# Side-chain recognition between a minibinder and a Rhabditida serine protease

The surface covered by the binder on this serine protease from Rhabditida had three parts: a largely hydrophobic helix face, a strand running into a loop with both polar and nonpolar side chains, and a second loop rich in serine and glycine. The binder, a miniprotein of 85 residues, lay across them with its β-sheet.

Target sequence: MFKRSANQSLIQKVASYCMYIEYQNSWISAVVLTKHYAVTTLHCLPESFQKLGQSVSLWGSDGQNHISHIHGMNKLSDYVVFKKTDGTFECFPEITYPTLLDQYIVVGFPFGEKKISVRLGHVSSLSEGSRGYFYGDSCGLPGFSGGGVFYARNGALLGIARGNEWNGKETYQYGVVLEMVSIQLILSHIEVFSHQPFSV

Starting binder sequence: MIKLKVEENEPTKKFKSGSELTADVISIDEDGNYYVQVAIKDKKKGKLTFAIVAGKPNKKGELDLEKLDLETDNPIKEIIKKELQ

A model of the two together, with the target as the first chain:
């Protein structure tokens, strides 16, 4: 039995992990990954922000400014890792890994709008290349990049929305698919940080 | 032995089993550590395993992926050990 109150509870839970960067009167989507780190897609950041140690205001759904700094960047896979400058994020998701047909919700701020939006979808293919991407059947709106992709059953983080993707071969691709960055890859990057402290 | 020449960027290596390793340098930190994105595709299962590894190249400009000192549970390390037996 599906209840609307259970869906609202799930959405409220995962919205608490969603963050934004305000730039030129619009919101760039980001998501808390662990108690120390948050992520967004690298291409969403203004070029002036794209340097290690750059201070960034990450705003939470609680209205709080979580001052953070760029701790890692990966241009190959199009993600940036922020470390909270002081303290920790109080709310952070459990992590899970995608399986085919897993139902998910994507949460973000499409069109740079200052209001949260949610999309439903299913994992449609797993990673097929070295960039650590996987794909879903939902269509992302412009500005969903950097938004969290959460497992619909429990709100665990599955991936980071990168944007819409064309396969590049129309003969077997008849629509836009959501391209997502694997959490496994990002966690591996963060694991290296814990053994080699960030140095500015 | 799996040695990556960081200046030459040798992105694909093949094990005797037929499994394939792809490695791409994604950053270099202030201390000279090279961060490398590694993907291994298992020939039998087709499964891709990803990890970031870091280390300093030797005097020949090589990172030895077998000898990278990772204090974490890195799944690439276990796969490399298995492939080199």

At the start, binder Tyr35 and Ile52 rested on the target helix, while binder Asp24 and Ile26 met target Leu76. Binder Leu48 and Phe50 lay against the loop around target Gly129, and binder Gln37 reached all three regions.

All structures and binding effects described here were computed and would need confirming by experiment. Each variant was made from, and compared with, the best design up to that point, called the reference.

## Q37N and A54W

Together, Q37N and A54W were predicted to impair binding. Binder Asn37 kept the glutamine's hydrogen bonds to target Asn74, Ser77 and the Ser130 backbone. Binder Trp54 lay against target Val192 and His195, where alanine had only grazed Val192. The binder shifted, perhaps to accommodate the shorter amide or the bulky indole.

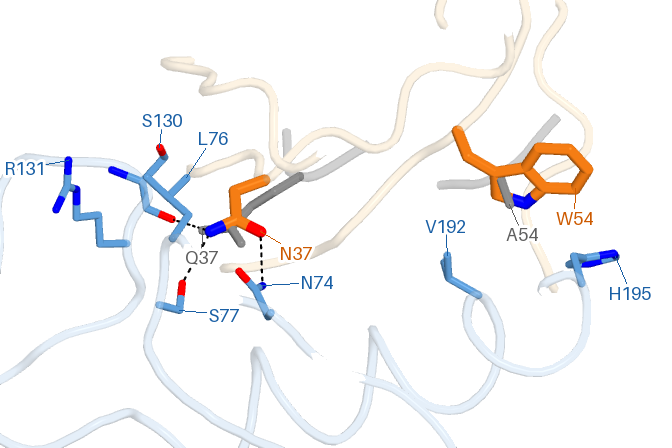
Q37N and A54W, with old side chains in gray, new ones in orange and target residues, including Asn74, Ser77, Val192 and His195, in blue. Throughout, dashed lines are the polar contacts of just the one model drawn; the text follows the consensus of the predictions, so the two can differ.

## Q37F and A54I

Pairing Q37F with A54I greatly impaired predicted binding, and the binder could not be placed reliably. A phenyl ring cannot make the hydrogen bonds of binder Gln37, which offered a likely explanation, although the larger side chain at binder position 54 may have contributed.

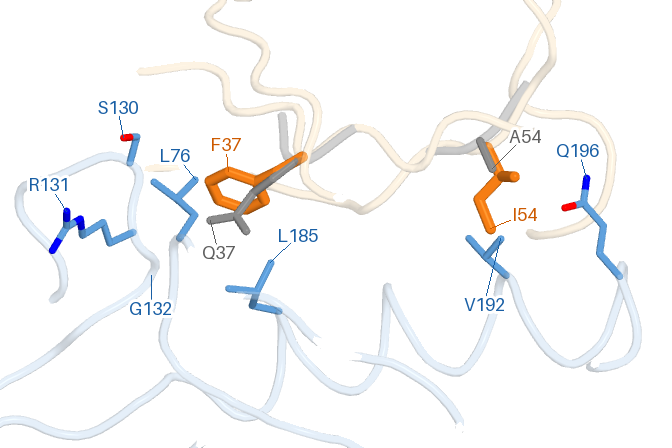
Q37F and A54I laid onto the reference pose, near target Leu76, Ser130, Leu185 and Val192.

## L48V

The single edit L48V was predicted to improve binding and was carried forward. Binder Leu48 had spanned target Ser127, Glu128 and Gly129, whereas valine met only Glu128, and binder Glu71 lost touch with target His195. These losses did not explain the gain. Valine's preference for β-strands may have steadied the binder's sheet.

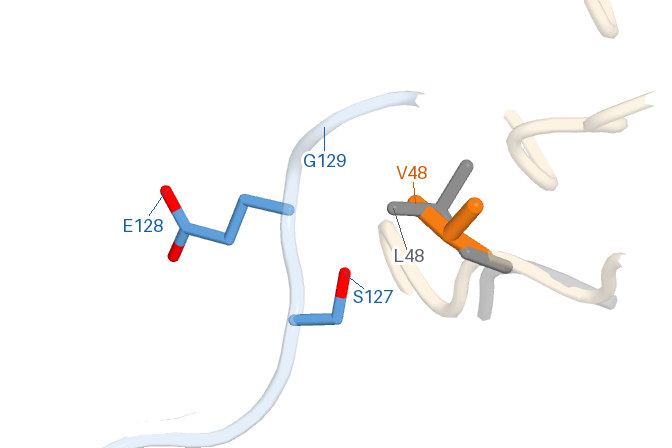
L48V beside target Ser127, Glu128 and Gly129.

## D29V and I52N

With D29V and I52N, predicted binding was severely impaired, and no dependable complex emerged. Binder Asp29 had made no lasting contact, but Ile52 had rested against target Leu185, Ser188 and His189. A polar amide on this largely nonpolar patch was therefore the more probable cause.

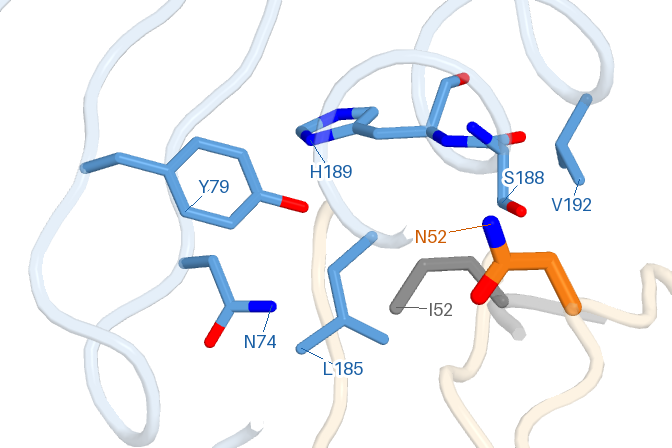
I52N with target Leu185, Ser188, His189 and Val192.

## Y35L and L70A

Y35L and L70A left predicted binding essentially unchanged, so the reference was retained. Binder Leu35 kept the tyrosine's contact with target Val192 but not with Phe193, and binder position 70 had no steady contact in either form. A smaller hydrophobic residue seemed adequate at this end of the target helix.

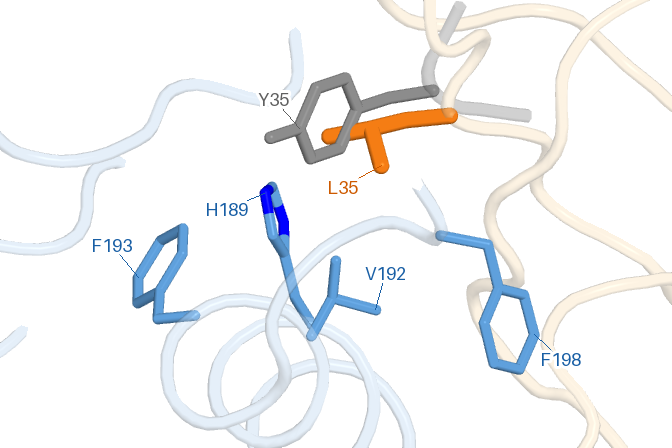
Y35L near target His189, Val192 and Phe193.

## V53L and D69L

The variant carrying V53L and D69L was predicted to improve binding and became the reference. Neither new leucine steadily touched the target, although binder Val53 had brushed target Val192. Elsewhere, binder Tyr35 gained contact with target His189, while binder Thr22 and Ile26 parted from target Ser130 and Leu76, respectively. The backbone hydrogen bond from binder Ile52 to target Ser188 also disappeared.

The contacts gave no clear reason for the improvement. An effect within the binder was plausible, since leucine suits a helical site such as position 69 better than aspartate does, but neither edit was tested alone.

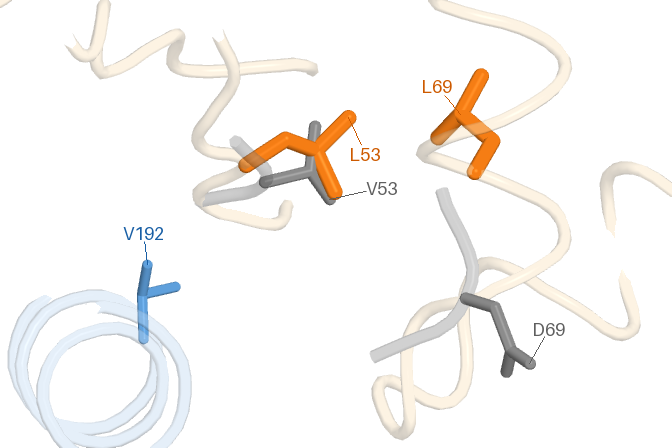
V53L and D69L, shown with target Val192.

## D31S and N74G

The binder loop edits D31S and N74G impaired binding in the prediction. Binder Asp31 had skimmed target Ser199, and binder Asn74 had skimmed target Ser188; neither replacement held a contact. Such faint interactions explained little, though glycine may have loosened its loop.

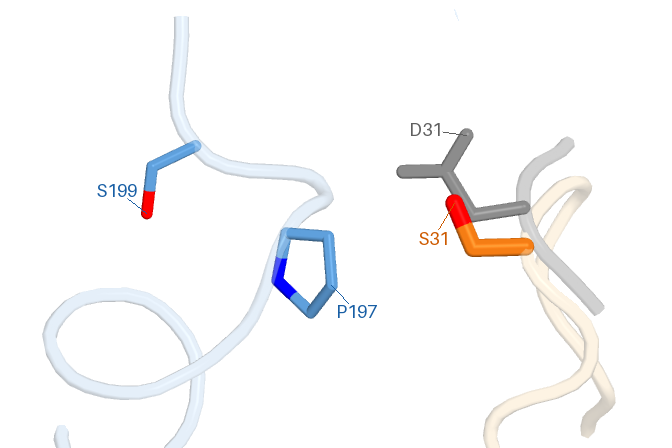
D31S near target Pro197 and Ser199.

## F50I

On its own, F50I was predicted to impair binding sharply. Binder Phe50 had reached target Gly132 and Leu185, linking loop and helix. Isoleucine met target Ser130 instead, and binder Tyr35 lost target His189. The shorter, β-branched side chain apparently could not span the same gap.

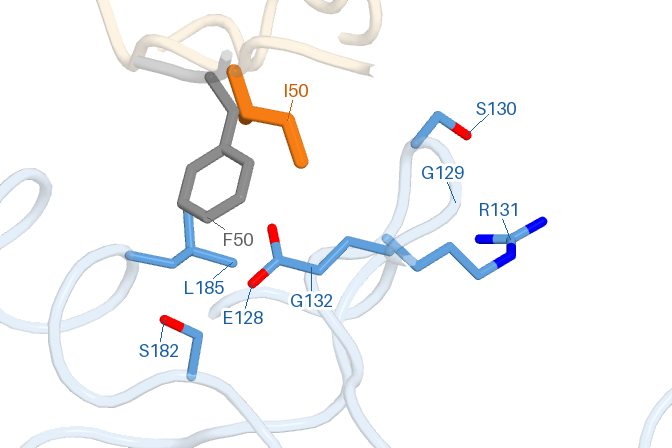
F50I among target Ser130, Gly132 and Leu185.

## D24A and V48L

Combining D24A with the reversal V48L greatly impaired computed binding. Binder Ala24 scarcely reached target Leu76, on which aspartate had rested, while binder Leu48 touched target Gly129 as valine had in the reference. Binder Tyr35 and Ile52 lost target His189 and Leu185, respectively. Leucine had already fared worse than valine at position 48, so the loss could not be assigned to D24A alone.

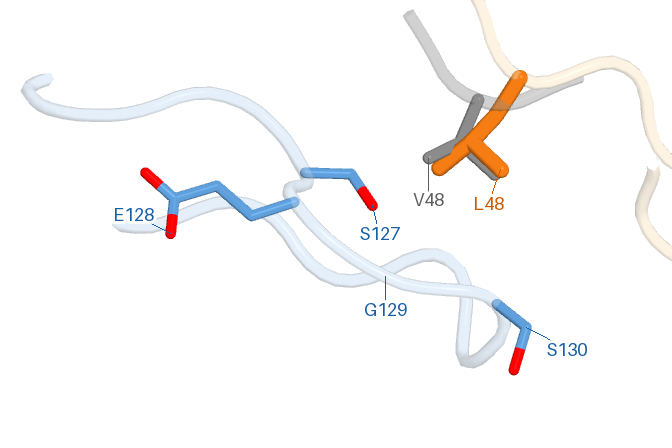
V48L beside the target loop from Ser127 to Ser130.

## Q37T

A large impairment of binding was predicted for Q37T, and the binder's placement became uncertain. Threonine can form hydrogen bonds, but it was probably too short to link target Asn74, Ser77 and Ser130 as the glutamine amide had. This edit isolated the importance of binder Gln37.

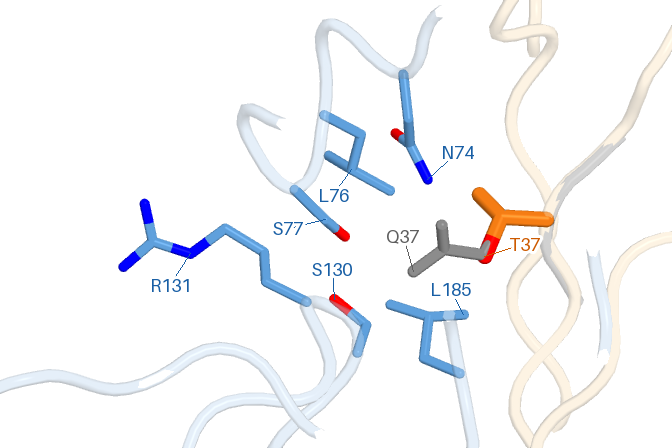
Q37T laid onto the reference pose, with target Asn74, Ser77, Ser130 and Leu185.

## D31L

D31L was predicted to impair binding. Binder residue 31 exchanged a glancing contact with target Ser199 for another with Phe198, which hardly accounted for the result. Since the serine variant had also fared worse, aspartate may simply have suited this binder loop.

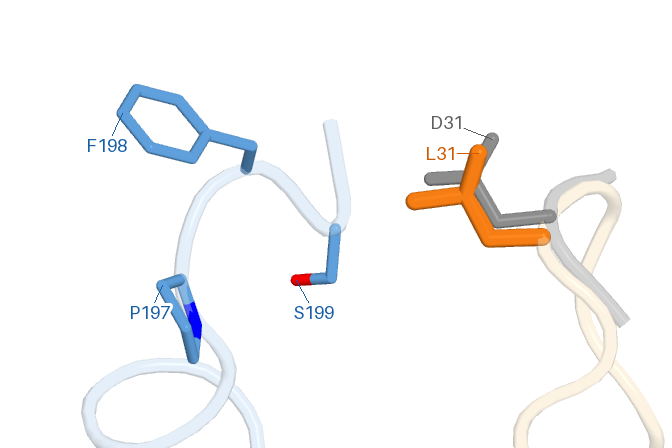
D31L near target Pro197, Phe198 and Ser199.

## E30D and V48A

Modelled binding was impaired by E30D with V48A. Binder residue 30 lost a marginal contact with target Val200, and binder Ala48 left target Gly129, only grazing Gln184. The binder moved, gaining hydrogen bonds to target Ser130 and Ser188 but losing the packing of its Tyr35 and Ile52 against target His189 and Ser188. Alanine may have been too small to hold the sheet against the target loop, although E30D could have shared responsibility.

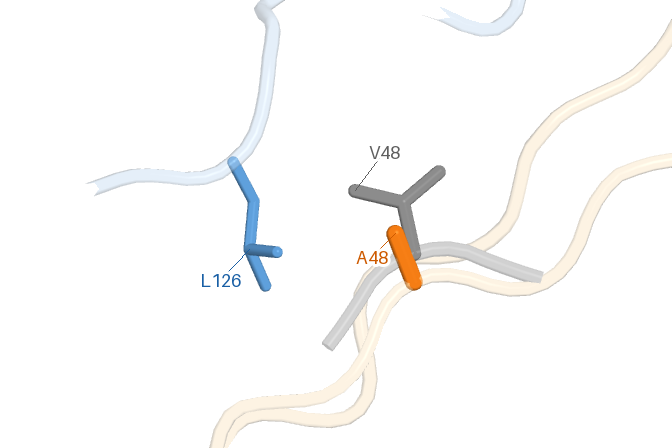
V48A, with the reference binder laid onto the new pose, near target Leu126.

## I28M and Q37Y

I28M and Q37Y were predicted to impair binding severely, leaving no trustworthy arrangement of the complex. Binder Ile28 had only brushed target Leu52, so the loss of binder Gln37 was the likelier cause. Despite its hydroxyl, tyrosine was probably too bulky and rigid for the amide's site.

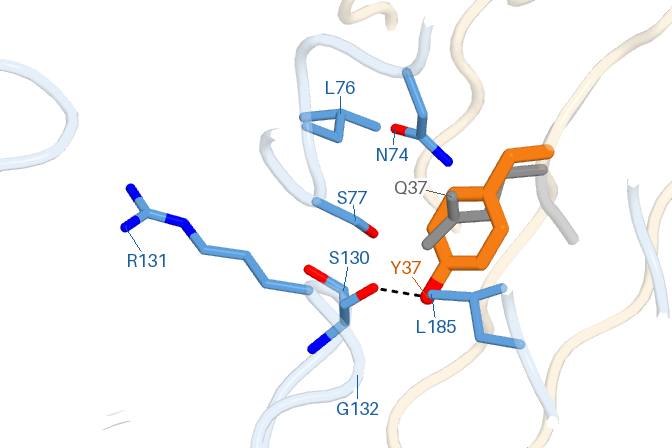
Q37Y among target Asn74, Leu76, Ser77 and Ser130.

## I26V and F50Q

Together, I26V and F50Q improved predicted binding, and both entered the reference. Binder Val26 preserved the contact with target Asn74. Binder Gln50 still lay against target Leu185 and formed a hydrogen bond to the backbone of Gly132, which phenylalanine had merely touched. Binder Ile52 regained its backbone hydrogen bond to target Ser188, and binder Ala54 replaced it against target Val192.

Glycine leaves its backbone accessible, so a long polar side chain plausibly suited this site, though the share due to I26V remained unknown.

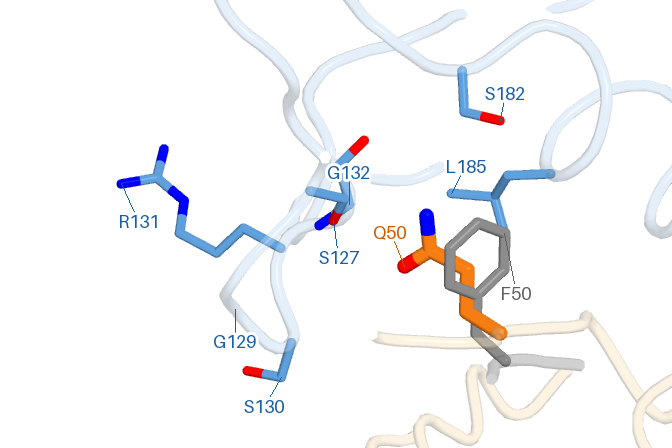
F50Q with target Ser130, Gly132 and Leu185.

## D24E and D29S

The pair D24E and D29S was expected to impair binding. Binder Glu24 still rested on target Leu76, and binder Ser29 remained at the fringe of target Leu52. However, binder Val48 and Gln50 lost target Gly129 and Leu185, respectively, suggesting that a small disturbance had spread across the sheet.

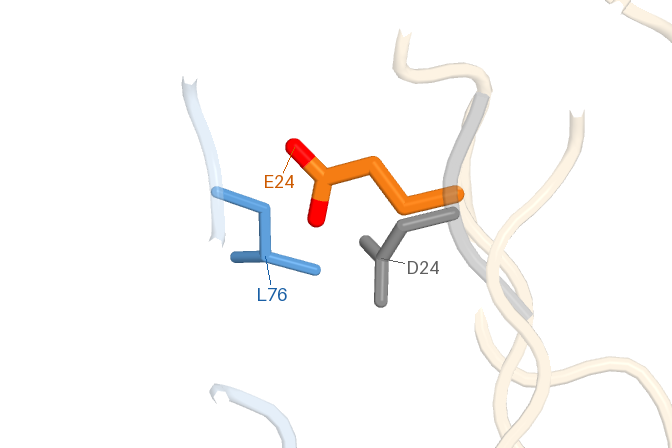
D24E beside target Leu76.

## Q50I

Q50I strongly impaired predicted binding. Binder Ile50 touched target Ser130, giving up the hydrogen bond to Gly132 and the contact with Leu185. Binder Tyr35 lost target His189, and binder Ile52 replaced Ala54 against target Val192. The resemblance to F50I suggested that reach and shape mattered more here than hydrophobicity.

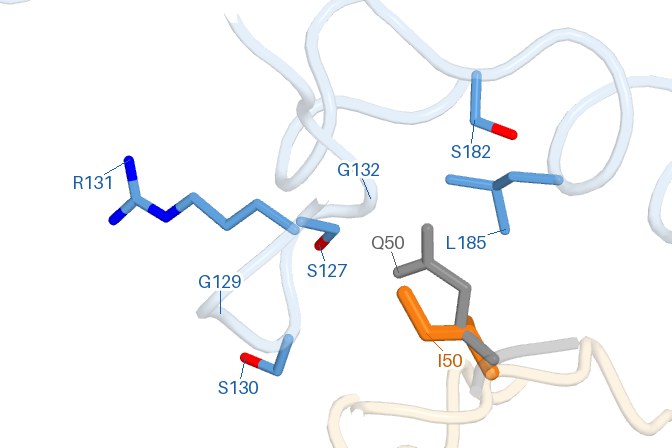
Q50I among target Ser130, Gly132 and Leu185.

## The final design

The best design combined I26V, L48V, F50Q, V53L and D69L. It was predicted to bind far better than the start, with a confidently modelled interface. This included hydrogen bonds from binder Ser27 to the backbone of target Met73 and from binder Asn33 to target Gln196.

Final binder sequence: MIKLKVEENEPTKKFKSGSELTADVVSIDEDGNYYVQVAIKDKKKGKVTQAILAGKPNKKGELDLEKLLLETDNPIKEIIKKELQ

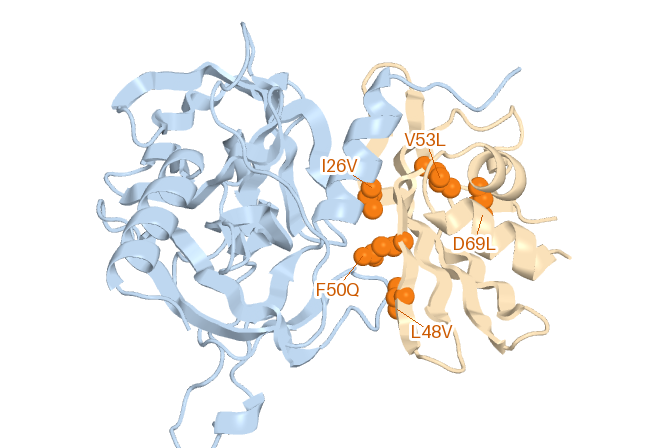
The whole final complex, with the target in pale blue, the binder in pale orange and side chains that differ from the start as orange spheres.

## What the target asked of a binder

The predictions favored glutamine at binder position 37, bridging target Asn74, Ser77 and the Ser130 backbone. Binder position 50 needed enough reach to meet target Gly132 and Leu185, supplied by phenylalanine or, in the best design, glutamine. Against the target helix, they favored hydrophobic side chains: isoleucine at binder position 52 and tyrosine at 35, where leucine appeared tolerable. Valine did best at binder position 48, and leucines at 53 and 69 helped as a pair.

The changes to avoid were shorter or aromatic residues at binder position 37, isoleucine at 50 and, probably, a polar residue at 52. Every variant that replaced binder Asp24, Asp29 or Asp31 also had poorer predicted binding, although only Asp31 was tested alone.